# A nanobody against a polar, helical face of an isomerase

Exposed helices are a difficult surface to grip: their charged and polar side chains are comfortable in water, so a binder that covers them must replace the hydrogen bonds it displaces while finding enough nonpolar surface to pack against. That is the problem posed here by 5-carboxymethyl-2-hydroxymuconate Delta-isomerase from Neisseriaceae. Every structure below is predicted, and every effect is a computed assessment of the interface rather than a measurement.

Target sequence: MPHLVIEYNRSLPLDTVALMRSCHEGLRQSGCFAEADIKIRTMAYDDCLVGGQTRNFIHAALLLMAGRGGEVKKQLAETVAENIRSAVPPHIAYCEITVETRDLAAESYTKIYCRAEAYI

Starting nanobody: QVQLQESGGGLVQAGGSLRLSCAASGSSIRYNLMGWYRQAPGKQRELLASIILSFVIYYADSVKDRFTISRDNAKNTVYLQINSLKPEDTAVYYCNSRRYRVRSPDDNYWGQGTQVTVSS

Modelled complex:
Amino acid sequence: MPHLVIEYNRSLPLDTVALMRSCHEGLRQSGCFAEADIKIRTMAYDDCLVGGQTRNFIHAALLLMAGRGGEVKKQLAETVAENIRSAVPPHIAYCEITVETRDLAAESYTKIYCRAEAYI
Amino acid sequence: QVQLQESGGGLVQAGGSLRLSCAASGSSIRYNLMGWYRQAPGKQRELLASIILSFVIYYADSVKDRFTISRDNAKNTVYLQINSLKPEDTAVYYCNSRRYRVRSPDDNYWGQGTQVTVSS
């Protein structure tokens, strides 16, 4: 835990590996998570509107266990937004960036490992 | 605060190569968006290349097959290898370091520049 899910319009020329690594560093440096637990992925959409127009946008949802205070969650969202911005190619004239957090309930979340038997 | 110092410019014959360096001091540039720009007399400063972490996220079309941006975090230094130089590449070359912020002004630092002069 956490999961960061990043959505964007496909026509935005992102290096998605750079994007994920920038966000990973922000979340790692926050001190809120064990580095090994940070999970990040992207999804591109073919058809997007912002305010009824074709515009560039990136939206991310940070899914984390419930129990953190509101200011901590706000700071995490701002950190993610900063790291997303750093990975947007600087020649892009306009891109909206939004980030939200979502609480996960412990009673409906589970994690297990699949490891090679030779090293158990 | 970050101080940037470019070096490696000079006079070179058309078709030649140079390696520009941008040494940073004061603070680490490891997590900053780093860029190389150039400005010829009477022209606007143009972005040539950008790198975030170890990922190159932009090359200008005019240079993308001839110029290579890279970085060495242990030396707190960014490089621009400029090959197959043409007289139109004659300019002052600048290094830029950026960090985007939500609650405060962005960090945005420039070096003093290094002159590249390409003779025919």

Numbering runs sequentially along each chain, without an antibody scheme. Mutations are always in the nanobody, and each candidate is made from and compared with the template, the best design so far.

## CDR3 and the target's glutamates

V102K, in CDR3, is predicted to weaken binding greatly. The valine packs against target E78 and E82, and its backbone hydrogen-bonds to E82. Lysine might seem a natural partner for these acids, yet the candidate has no reliable pose. Compact packing may matter more here than charge. The starting design remains the template.

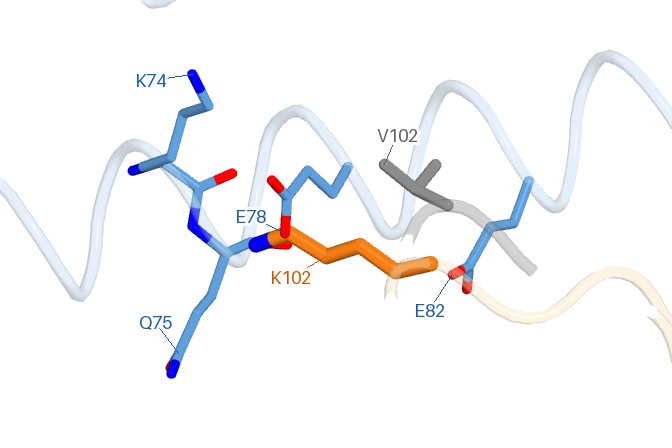
V102K laid onto the earlier pose near target E78 and E82, with the old side chain gray, the new one orange and target residues blue. Here and below, any dashes link polar atoms that lie close in one sampled model; the text goes by what most predictions agree on, which may be fewer bonds.

## CDR1 and CDR2 across the helices

Y31N+I52Y is expected to enhance affinity. In CDR1, Y31 lies against target E25 and Q29 and hydrogen-bonds to R28, whereas N31 hydrogen-bonds to Q29. In CDR2, Y52 keeps the isoleucine's packing on target S86 and adds a hydrogen bond to N83. The pose shifts, giving binder R30 a salt bridge to target E25 but also bringing it near the like-charged R28. Both new residues plausibly suit their polar neighbours, though the credit cannot be divided. This candidate becomes the template.

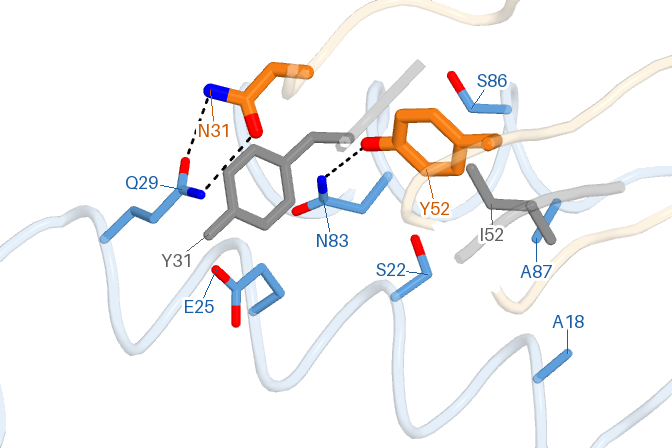
Y31N+I52Y with target residues including E25, Q29, N83 and S86.

With Y52N, the modelled interaction gets much weaker. Tyrosine's contacts with target N83 and S86 give way to an uncertain pose. Asparagine can hydrogen-bond, but probably lacks the necessary reach and packing surface.

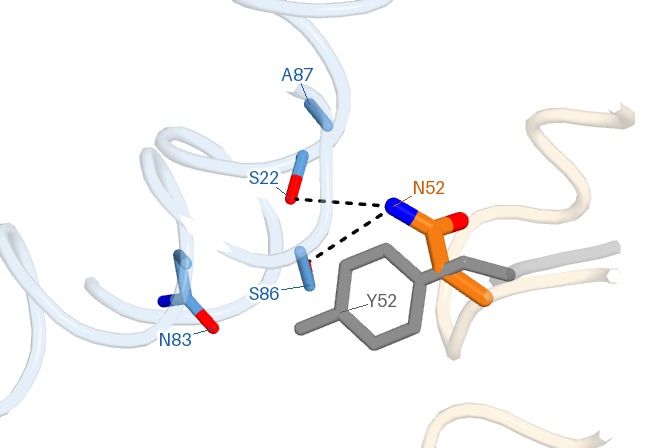
Y52N near target S22, N83, S86 and A87.

F55Y+Y100F is predicted to be deleterious. In CDR2, F55 rests on target A18, R21 and S22, while Y55 retains only R21. In CDR3, F100 still packs on target R85 and S86 but lacks tyrosine's hydrogen bond to R85. Either the added hydroxyl or the missing one could be responsible.

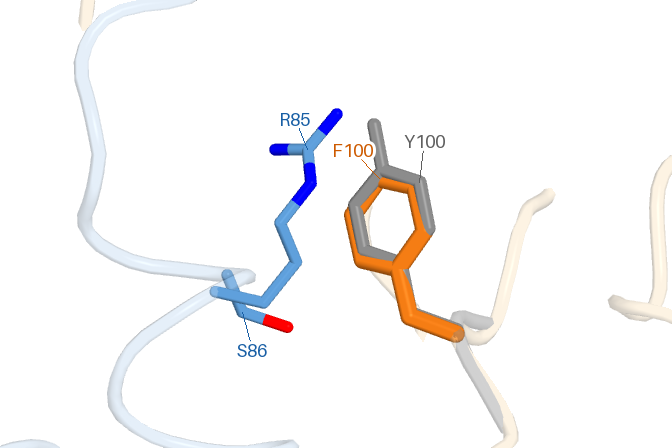
Y100F beside target R85 and S86.

S50F+Y58T, both in CDR2, is expected to reduce affinity sharply. F50 sits against target P90, which serine only grazes, and T58 keeps tyrosine's contact with that loop residue. Binder L33 gains packing on target S86, while the R30 salt bridge disappears. These contacts do not readily explain so large an effect.

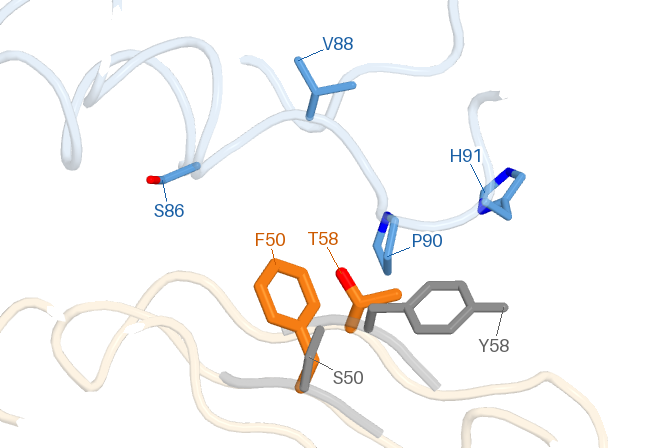
S50F+Y58T near target S86, V88, P90 and H91.

F55N is predicted to weaken binding substantially. Like tyrosine before it, asparagine holds target R21 but lets go of A18 and S22. Alanine's methyl group and the hydrocarbon stem of arginine probably favor a wholly nonpolar ring.

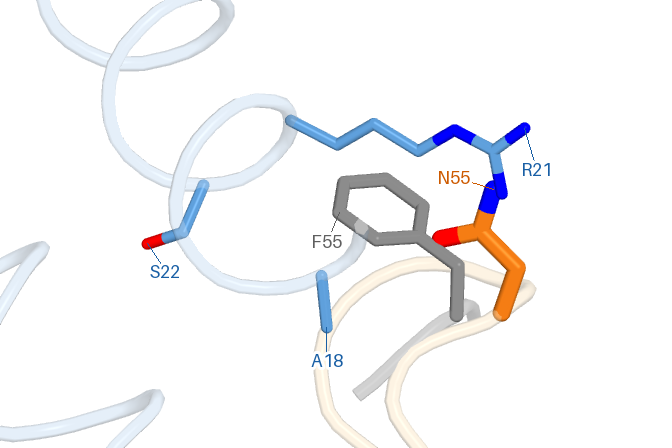
F55N against target A18, R21 and S22.

The modelled interaction also gets weaker with Y52S. Instead of meeting target N83 and S86, the serine packs against and hydrogen-bonds to D15 in a different pose. A hydroxyl on so short a side chain seems unable to hold the original arrangement.

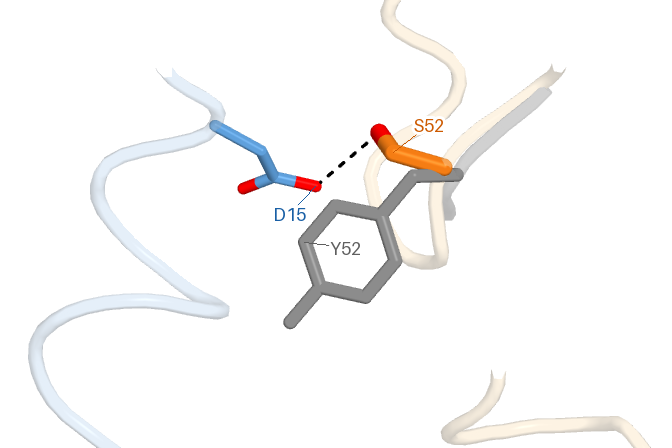
Y52S near target D15, with the old binder laid onto the new pose.

L53F, in CDR2, is predicted to be strongly beneficial. Phenylalanine contacts the same target residues as leucine, S22 and E25, while neighbouring binder Y52 gains packing on S22 and N83. The broader ring may cover the helix better and help seat the tyrosine. The R30 salt bridge to target E25 is lost, so it appears dispensable. L53F is carried into the template.

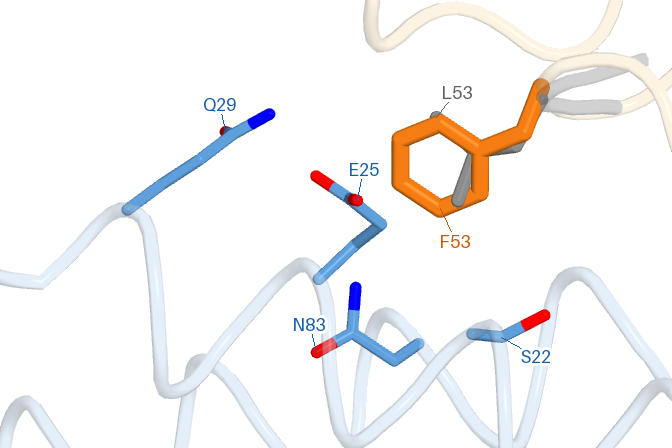
L53F among target S22, E25, Q29 and N83.

N31Y restores the original CDR1 residue and is expected to reduce affinity greatly. Packing against target Q29 replaces the hydrogen bond to it. Farther away, target R85 loses its hydrogen bond from binder Y100 and pairs with binder D106. In this template, the small amide seems to fit where a bulky ring disturbs the wider interface.

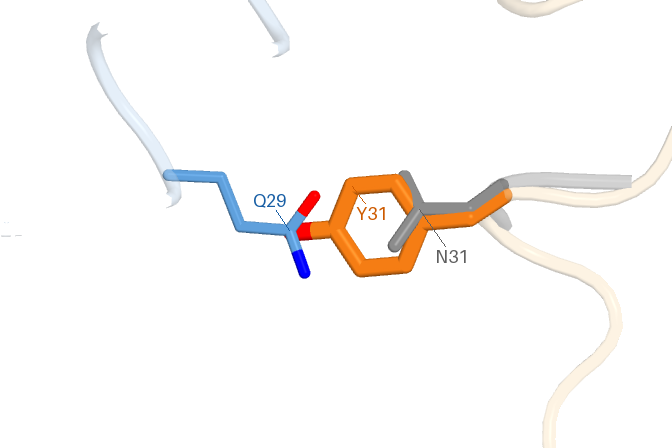
N31Y beside target Q29.

## CDR3 along the charged helix

Y100M is predicted to weaken binding. Methionine packs on target E82 and R85, giving up tyrosine's S86 contact and its hydrogen bond to R85. Binder D106 again forms a salt bridge with R85, apparently without making up for the lost ring and hydroxyl.

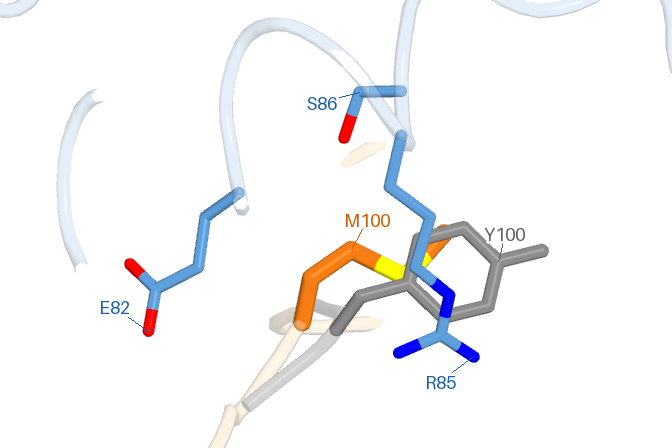
Y100M with target E82, R85 and S86.

R103P makes the modelled interaction far weaker. Arginine forms salt bridges with target E71 and E78 and packs along K74 and E78, despite sharing K74's charge. With proline, no dependable pose emerges. Proline removes the charge and constrains the backbone, and either could unseat the loop.

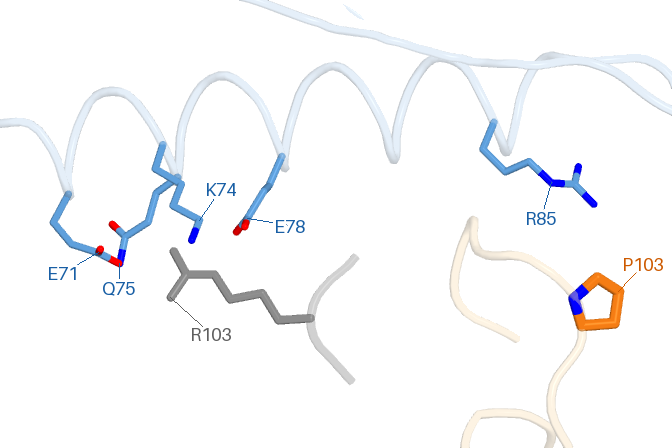
R103P laid onto the earlier pose near target E71, K74 and E78.

R103W is expected to reduce affinity, though less severely. Tryptophan preserves the packing on target K74 and E78 and hydrogen-bonds to E78, but cannot form salt bridges. Binder V102 loses its hold on target E82, which pairs with binder R99. Bulk seems to replace only part of what arginine supplies.

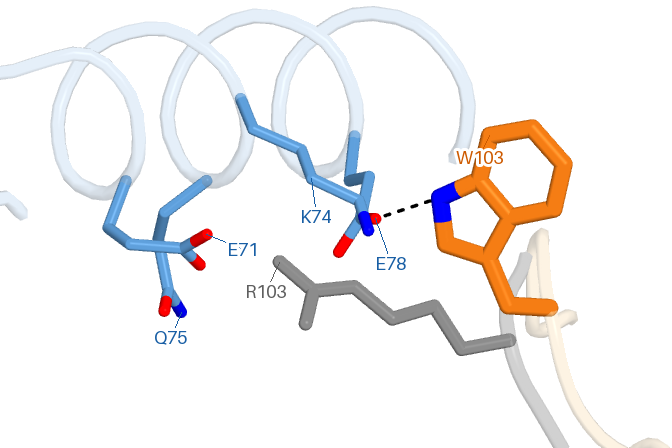
R103W near target E71, K74, Q75 and E78.

## CDR2, CDR3 and the surroundings of target S86

F55Q+V102K is predicted to be highly deleterious. Neither new residue keeps a stable contact, so the phenylalanine's hold on target A18, R21 and S22 and the valine's on E78 and E82 are both gone. As the pose shifts, binder V56 leaves target A18 and A87, and binder R103 loses E71. The result fits the earlier polar replacements at both positions, without separating their contributions.

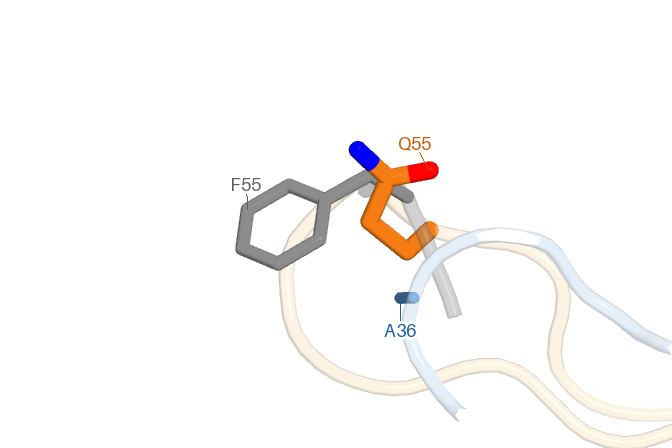
F55Q with target A36, the old binder laid onto the new pose.

With L33K, in CDR1, the modelled interaction gets much weaker. Leucine only brushes target S86, yet lysine leaves the pose unresolved. So faint a contact does not explain this; the leucine may support the nanobody's own loops, or a charge may be hard to accommodate here.

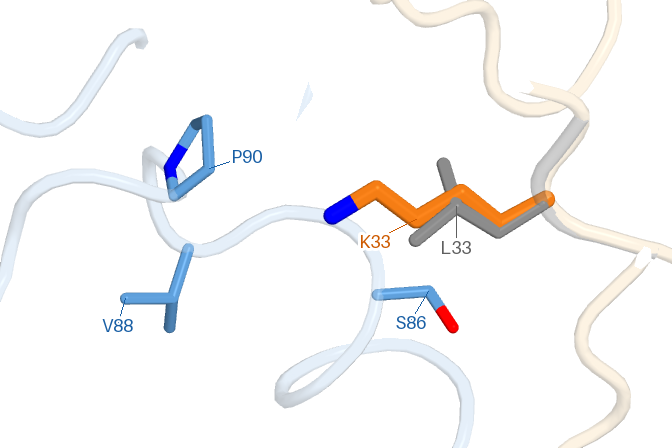
L33K laid onto the earlier pose near target S86, V88 and P90.

Y52L+Y100F is expected to reduce affinity steeply. It removes the hydroxyls of two tyrosines that hydrogen-bond to target N83 and R85, along with the ring that packs on S22, N83 and S86, and no trustworthy pose remains. The earlier candidate containing Y100F kept a pose, which casts suspicion on Y52L without isolating it.

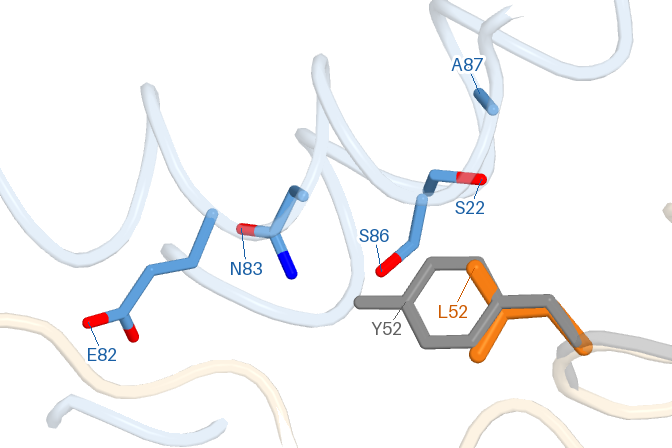
Y52L laid onto the earlier pose near target S22, N83 and S86.

Y52F is predicted to weaken binding greatly. The ring still packs on target N83 and S86, but the N83 hydrogen bond and S22 contact vanish. CDR3 loosens too: binder Y100 loses its hydrogen bond to target R85, V102 its packing on E82, and R103 its salt bridge to E71. Since only a hydroxyl is removed, that group probably helps position the whole nanobody.

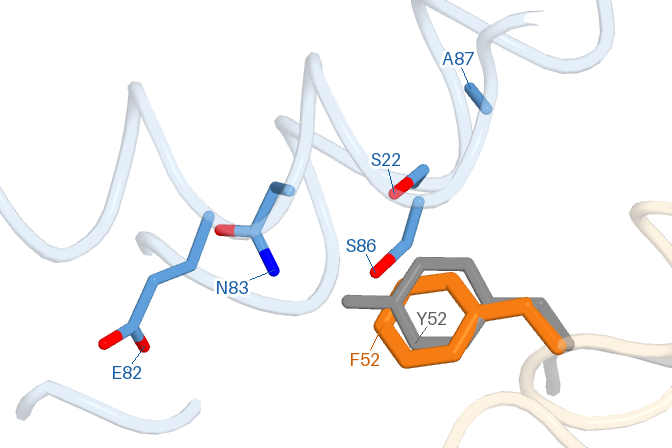
Y52F among target S22, E82, N83, S86 and A87.

## The assembled interface

The best design is Y31N+I52Y+L53F. It has a confidently modelled interface and is predicted to bind much more strongly than the starting nanobody.

Final sequence: QVQLQESGGGLVQAGGSLRLSCAASGSSIRNNLMGWYRQAPGKQRELLASIYFSFVIYYADSVKDRFTISRDNAKNTVYLQINSLKPEDTAVYYCNSRRYRVRSPDDNYWGQGTQVTVSS

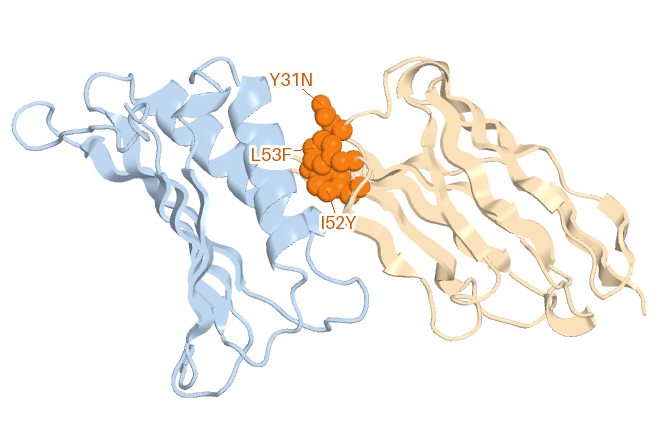
The final complex, with the target pale blue, the binder pale orange and side chains that differ from the start as orange spheres.

## What this target wants

The predictions favor aromatic CDR2 side chains lying across the helices. Binder position 52 calls for tyrosine, with a ring for packing and a hydroxyl for target N83. Phenylalanine is favored at 53, over target S22 and E25, and at 55, over A18, R21 and S22. In CDR1, a small amide at 31 suits target Q29.

In CDR3, the models prefer tyrosine at 100 for target R85 and S86, compact valine at 102 against E78 and E82, and arginine at 103 to reach E71 and E78. Binder L47 and Y58 also rest on target P90, and V56 on A18 and A87, though none is tested alone.

The predictions argue against lysine at 33 or 102, polar replacements at 55, proline at 103, and any loss of ring or hydroxyl at 52. On this charged surface, they favor close packing and well-placed hydrogen bonds over simply adding an opposite charge.